The target is a DUF6292 domain-containing protein from Pseudonocardiaceae.

Target sequence: METVRNTKAERGLDRYVAMITDGLGVTETPSYTDVTSPAIAYIELAEPFPLFPNRPAALLWDETFGWAAAIEAASGRDWVMVAYLGMAVLPHPDMVVAFARRLQRGNHVDGPFPPHLTACDDLAYRLAAYAPSQH

Starting nanobody, numbered sequentially along the chain: QVQLVQSGGGLVQAGGSLRLSCAASVRLSSIFRIGWYRQAPGKQRELVADIYLGGGTVYADSGKGRFTISRDNAKNTVYLQMNRLKPEDTAVYYCHAIVIRGGLIRAWGQGTQVTVSS

In silico complex, binder last:
Amino acid sequence: METVRNTKAERGLDRYVAMITDGLGVTETPSYTDVTSPAIAYIELAEPFPLFPNRPAALLWDETFGWAAAIEAASGRDWVMVAYLGMAVLPHPDMVVAFARRLQRGNHVDGPFPPHLTACDDLAYRLAAYAPSQH
Amino acid sequence: QVQLVQSGGGLVQAGGSLRLSCAASVRLSSIFRIGWYRQAPGKQRELVADIYLGGGTVYADSGKGRFTISRDNAKNTVYLQMNRLKPEDTAVYYCHAIVIRGGLIRAWGQGTQVTVSS
């Protein structure tokens, strides 16, 4: 398992998630990142998915299965996984935005089955590449 | 506050089996990941096995084929069945969870010693 302990990797994950929230137009809703093992991220979505109206929705990420979408159950504390993006652990932000938009349009929901992804042995290095650089 | 209470563990001869338990103070359906890490003396803490909200499982290579993670949602409890134990499995085993509660919250159990004698 890869351990992410670099402050540059921390800023990288923050920037990567910010690119996604900018693309989704949800920069004013909560997001969260944590680069300790396992590295994780969470983005609260502003609108529910049409197939699950009135259920808060979120995007979840971790270093093993990549991005996934989840909804909050009626009880208000339980969550249900509704779809995985697949393809890669750390896909381009545009792919994550497209994944969320597809669910927000409501027509094609893949099953909630975790993908078989290639391990990302250099995750800390790839995250660091997203870290802000003024030039 | 999320609490994880561990039970099981102890001393076993090589080739033997143990079952570890981890009871959560929250419903498992509010937990994004829950599973087990271990730490041997002088080594870094490493993943052993996790189970995800959607039911998917992850196993580290060191225990693949010998260890099985499972859950009982009614008891809010996760189990690690460890078979064909080897001396190199000797470590303190920690339950770990990531809970969805207005964000993500990490929690660790208290740890339990597993000692495998040759």

All structures and changes in binding described here are computed predictions, and none has been confirmed by experiment.

The first round makes the replacement I98A in the binder's CDR3, where the isoleucine rests against target residues P38 and I40. The calculation disfavors it. Alanine keeps no lasting contact with the target, probably because a methyl group cannot reach across to this nonpolar patch. The starting design remains the template.

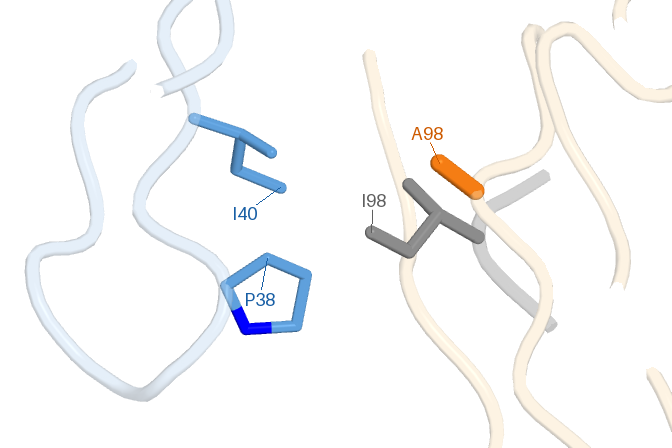
I98A beside target P38 and I40, with the old side chain in gray, the new one in orange and target residues in blue. Only one of the repeated predictions is pictured each time, with dashes for its possible hydrogen bonds; the text goes by what most predictions agree on, which may be fewer bonds.

R106S, also in CDR3, replaces an arginine that forms a salt bridge with target D34 and hydrogen bonds with T36 and the backbone from T36 to P38. The variant ranks far worse and is set aside. No reliable bound arrangement emerges, which suggests that the complex depends on a polar network that serine is too short to maintain.

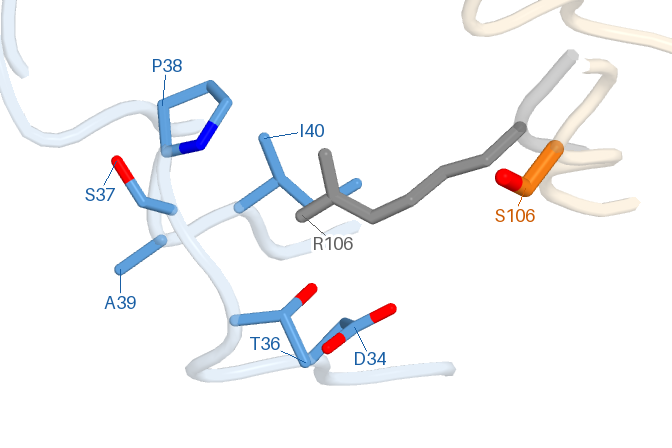
R106S with target D34 and the stretch from T36 to I40.

The CDR3 replacement G103V puts a branched side chain where glycine only grazes target Y42. It is predicted to diminish binding and is dropped. The variant cannot be placed on the target with confidence, so any explanation is tentative, but valine may restrict a loop that needs glycine's conformational freedom.

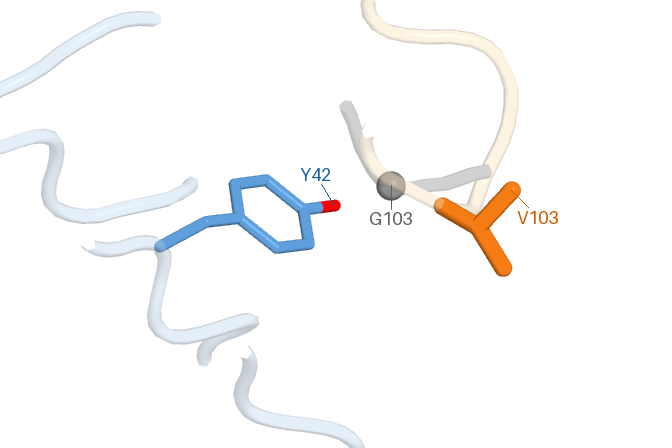
G103V near target Y42.

Next door, L104Q replaces a leucine lying against target Y32, I40 and Y42. This design ranks worse, and leucine stays. Glutamine finds no stable partner, although binder I100 and I105 pick up contacts with the two tyrosines. A polar amide is probably a poor substitute for hydrocarbon on this largely hydrophobic surface.

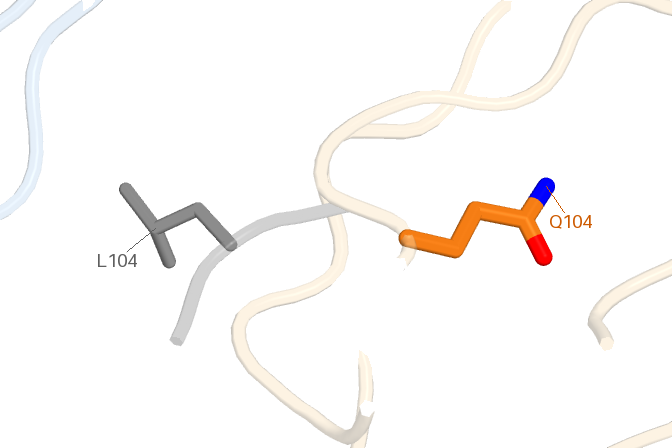
L104Q, with the old binder laid onto the new pose and no target residue close enough to be drawn.

R106K returns to the arginine that links target D34 with the T36–P38 loop, this time conserving the charge. The variant is expected to be a weaker binder and is not kept. Lysine retains the salt bridge to D34 and a hydrogen bond to T36, but loses the bonds to the loop's backbone. Charge alone seems insufficient: arginine's broad guanidinium group can donate to several acceptors spread over the surface.

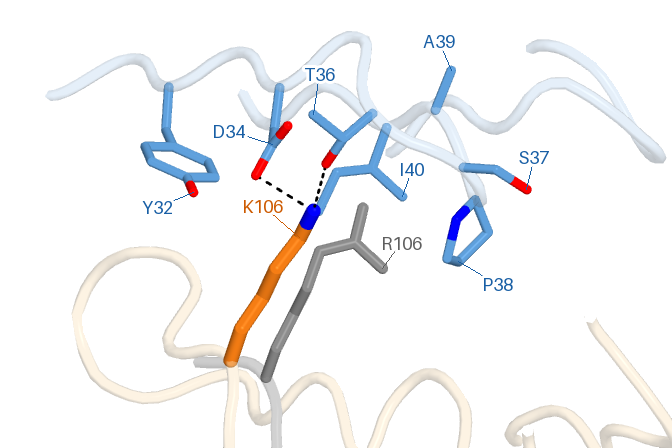
R106K with target Y32, D34 and the stretch from T36 to I40.

In CDR2, G56S adds a small side chain where glycine makes only glancing contact with target P114. The calculation favors it, and it becomes the template. Serine settles against the proline ring, so the gain plausibly comes from filling a small gap at the edge of the interface.

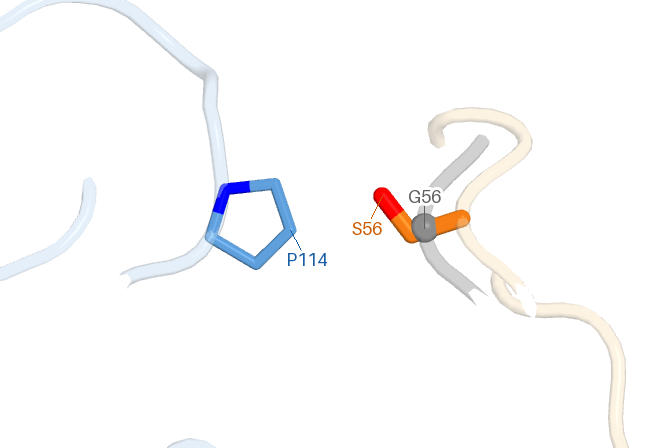
G56S beside target P114.

Y52H changes a CDR2 tyrosine that hydrogen-bonds to target D62 and lies against D62 and F65. It ranks better and is carried forward with S56. Histidine preserves the same interactions, while binder F32 gains a contact with target W61. The smaller ring may let its neighbors fit more closely, though the contacts offer no clear explanation.

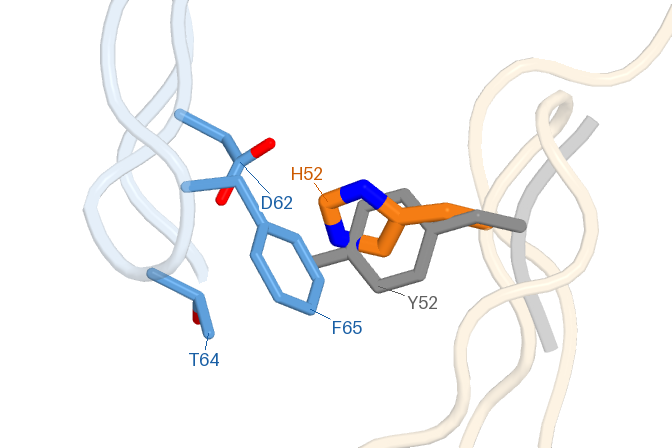
Y52H with target D62, T64 and F65.

The next round combines R27H in CDR1 with L104K in CDR3. The arginine pairs with target D78, and the leucine covers target Y32, I40, A41 and Y42. Together the replacements are predicted to destabilize the complex severely, and neither is retained. Neither new side chain holds a steady contact, and the backbone hydrogen bond between binder S29 and target W79 disappears. The blame cannot be divided, although L104Q has already suggested that position 104 tolerates polar groups poorly.

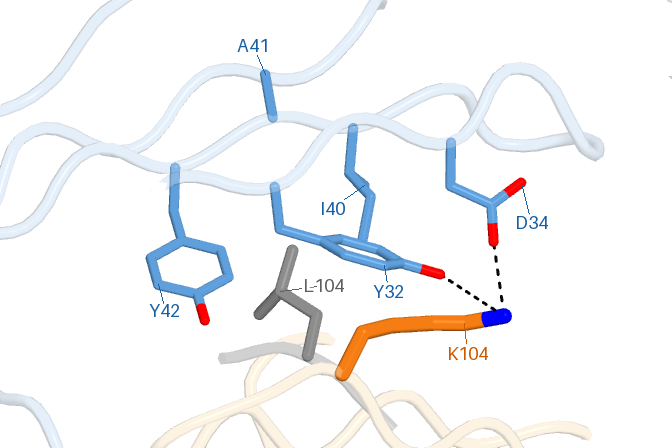
L104K with target Y32, D34, I40, A41 and Y42.

R106L puts a hydrophobic residue in place of the arginine bonded to target D34, T36 and the nearby backbone. The calculation strongly disfavors it, leaving the template unchanged. As with serine, no dependable complex is found. Leucine offers neither charge nor side-chain hydrogen bonds, and the milder result with lysine suggests that both reach and polar chemistry matter here.

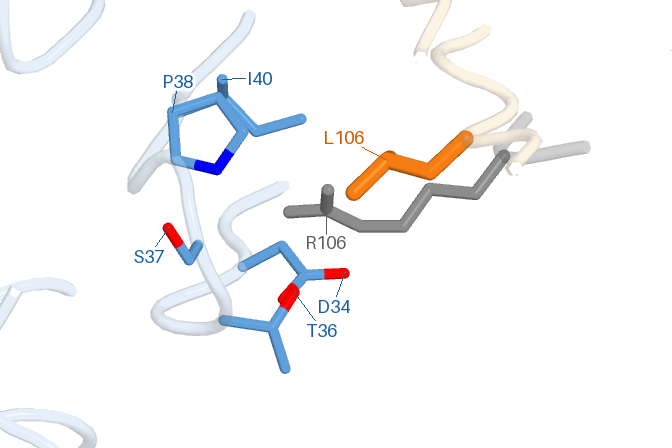
R106L with target D34, T36, S37, P38 and I40.

In CDR1, F32W enlarges an aromatic residue that sits against target I40, L60, W61, D62 and M81. The replacement is predicted to boost binding and joins the template. Tryptophan stays on L60 and M81 and forms a hydrogen bond to D62, while binder H52 shifts its hydrogen bond from D62 to target Y84. An indole probably suits this site because it offers both a nonpolar face and an NH donor for the adjacent carboxylate.

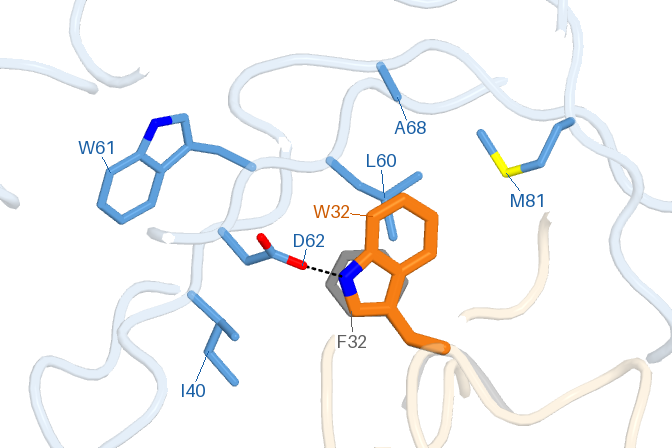
F32W among target I40, L60, W61, D62, A68 and M81.

G103P introduces a rigid ring at the glycine that skims target Y42. It ranks worse and is discarded. Proline merely brushes target Y32, binder W32 loses its hydrogen bond to D62, and binder I100 leaves target L60. Constraining the CDR3 backbone may disturb the fit well beyond the replaced residue.

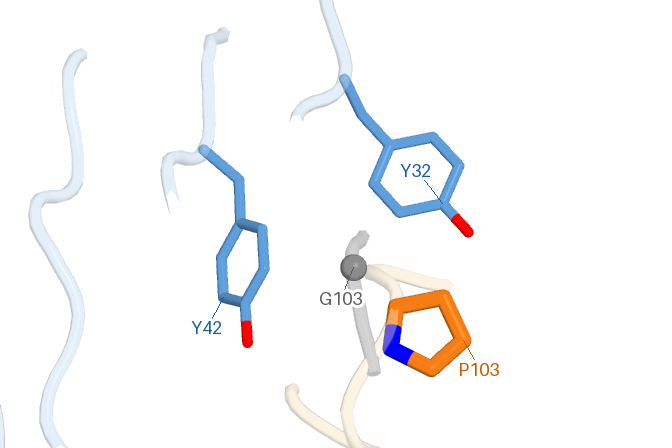
G103P near target Y32 and Y42.

S30K in CDR1 and L53W in CDR2 are made together. The serine has only marginal contact with target R77 and W79, while the leucine rests on target W79 and M81. The pair is predicted to stabilize the complex, and both enter the template. Lysine lies along R77 and hydrogen-bonds to the backbone of target G76. Tryptophan covers W79, V80 and M81 and hydrogen-bonds to the W79 backbone. Both larger side chains reach backbone groups that their predecessors did not, a plausible source of the gain, but neither can be credited individually.

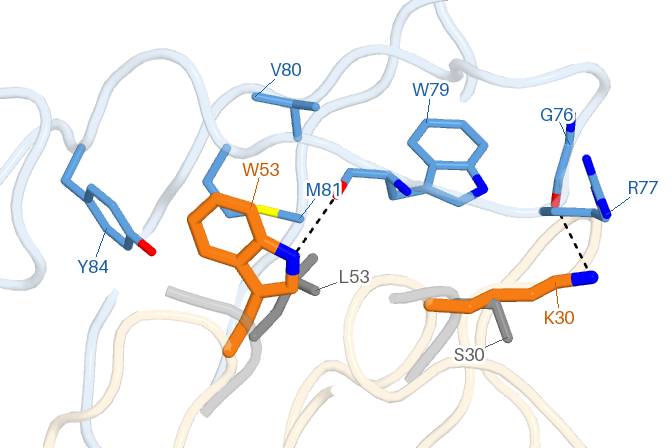
S30K and L53W with target G76, R77, W79, V80, M81 and Y84.

G103L offers a longer hydrophobic side chain in place of the glycine at the fringe of target Y42. The variant is expected to be a weaker binder, so glycine stays. Leucine does pack against Y42, and binder G102 gains a backbone hydrogen bond to the same residue. These added contacts do not explain the outcome. Taken with valine and proline, the result suggests that the loop's preference for glycine outweighs what a side chain adds.

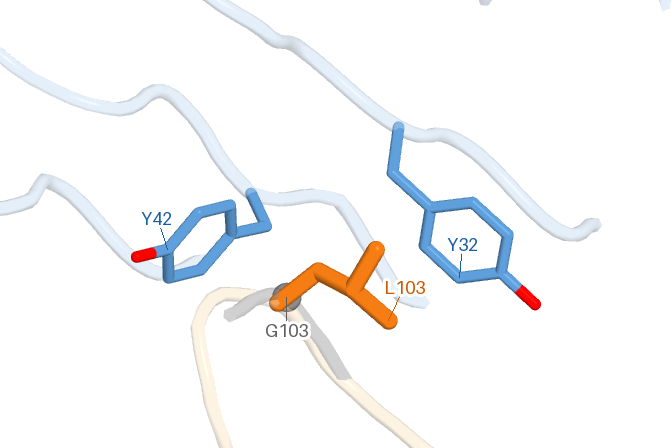
G103L near target Y32 and Y42.

Another round pairs I100R with G103N in CDR3. The isoleucine contacts target L60 and W79, and the glycine is only just within reach of target Y42. The design ranks far worse and is not carried forward. No trustworthy binding mode is obtained. A charge on a hydrophobic patch and the loss of glycine could each contribute, and this round cannot separate them.

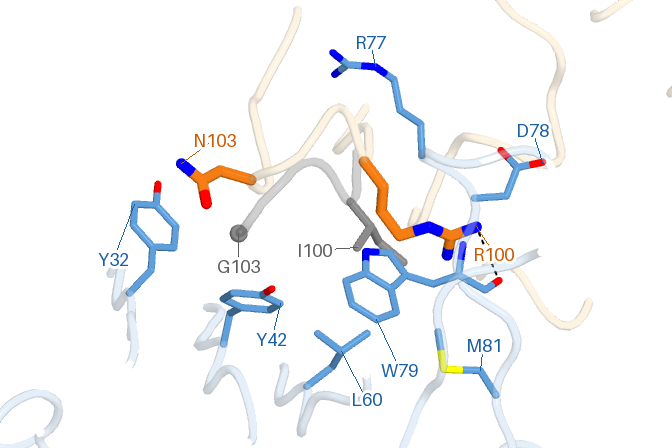
I100R and G103N with target Y32, Y42, L60, R77, D78, W79 and M81.

I98V shortens the isoleucine on target P38 and I40 by a single carbon. It ranks about level with the template, which is retained. Valine keeps both contacts, unlike alanine, so a branched hydrophobic side chain of either size appears to be enough.

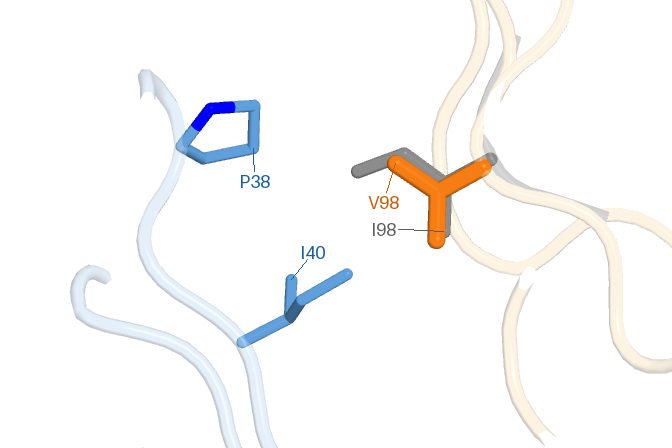
I98V beside target P38 and I40.

The best design overall carries S30K, F32W, Y52H, L53W and G56S. It ranks far better than the starting nanobody, and its interface is predicted with confidence.

Final sequence: QVQLVQSGGGLVQAGGSLRLSCAASVRLSKIWRIGWYRQAPGKQRELVADIHWGGSTVYADSGKGRFTISRDNAKNTVYLQMNRLKPEDTAVYYCHAIVIRGGLIRAWGQGTQVTVSS

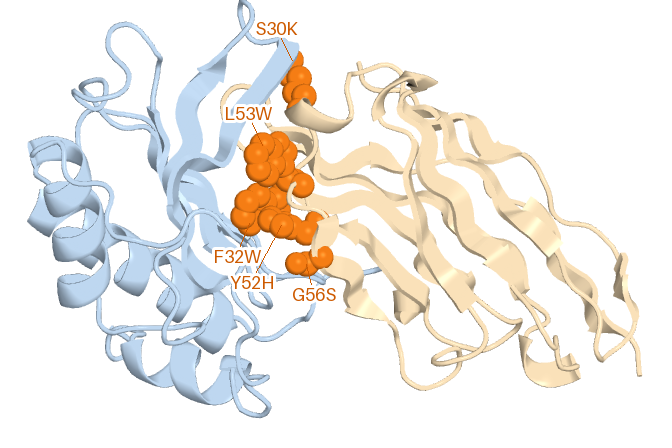
The final complex, with the target in pale blue, the binder in pale orange and side chains that differ from the start as orange spheres.

Against this target, the predictions favor a CDR3 that keeps its original chemistry. Binder position 106 calls for arginine to engage target D34 and the T36–P38 backbone. Position 98 takes isoleucine or valine over target P38 and I40, position 104 suits leucine on target I40 and Y42, and position 103 does best as glycine. The calculation disfavors replacing R106, even with lysine, as well as trimming I98 to alanine or making position 104 polar.

The predicted gains lie in CDR1 and CDR2, with side chains that mostly combine packing and hydrogen bonding. These are W32 against target L60, D62 and M81, H52 by target F65 and Y84, and the pair K30 and W53 along the target's G76–M81 segment, supported by a small serine at position 56. Binder R27 and R33 keep their salt bridges to target D78 and D62, and I100 still covers target L60 and W79, although no round tests these residues on their own.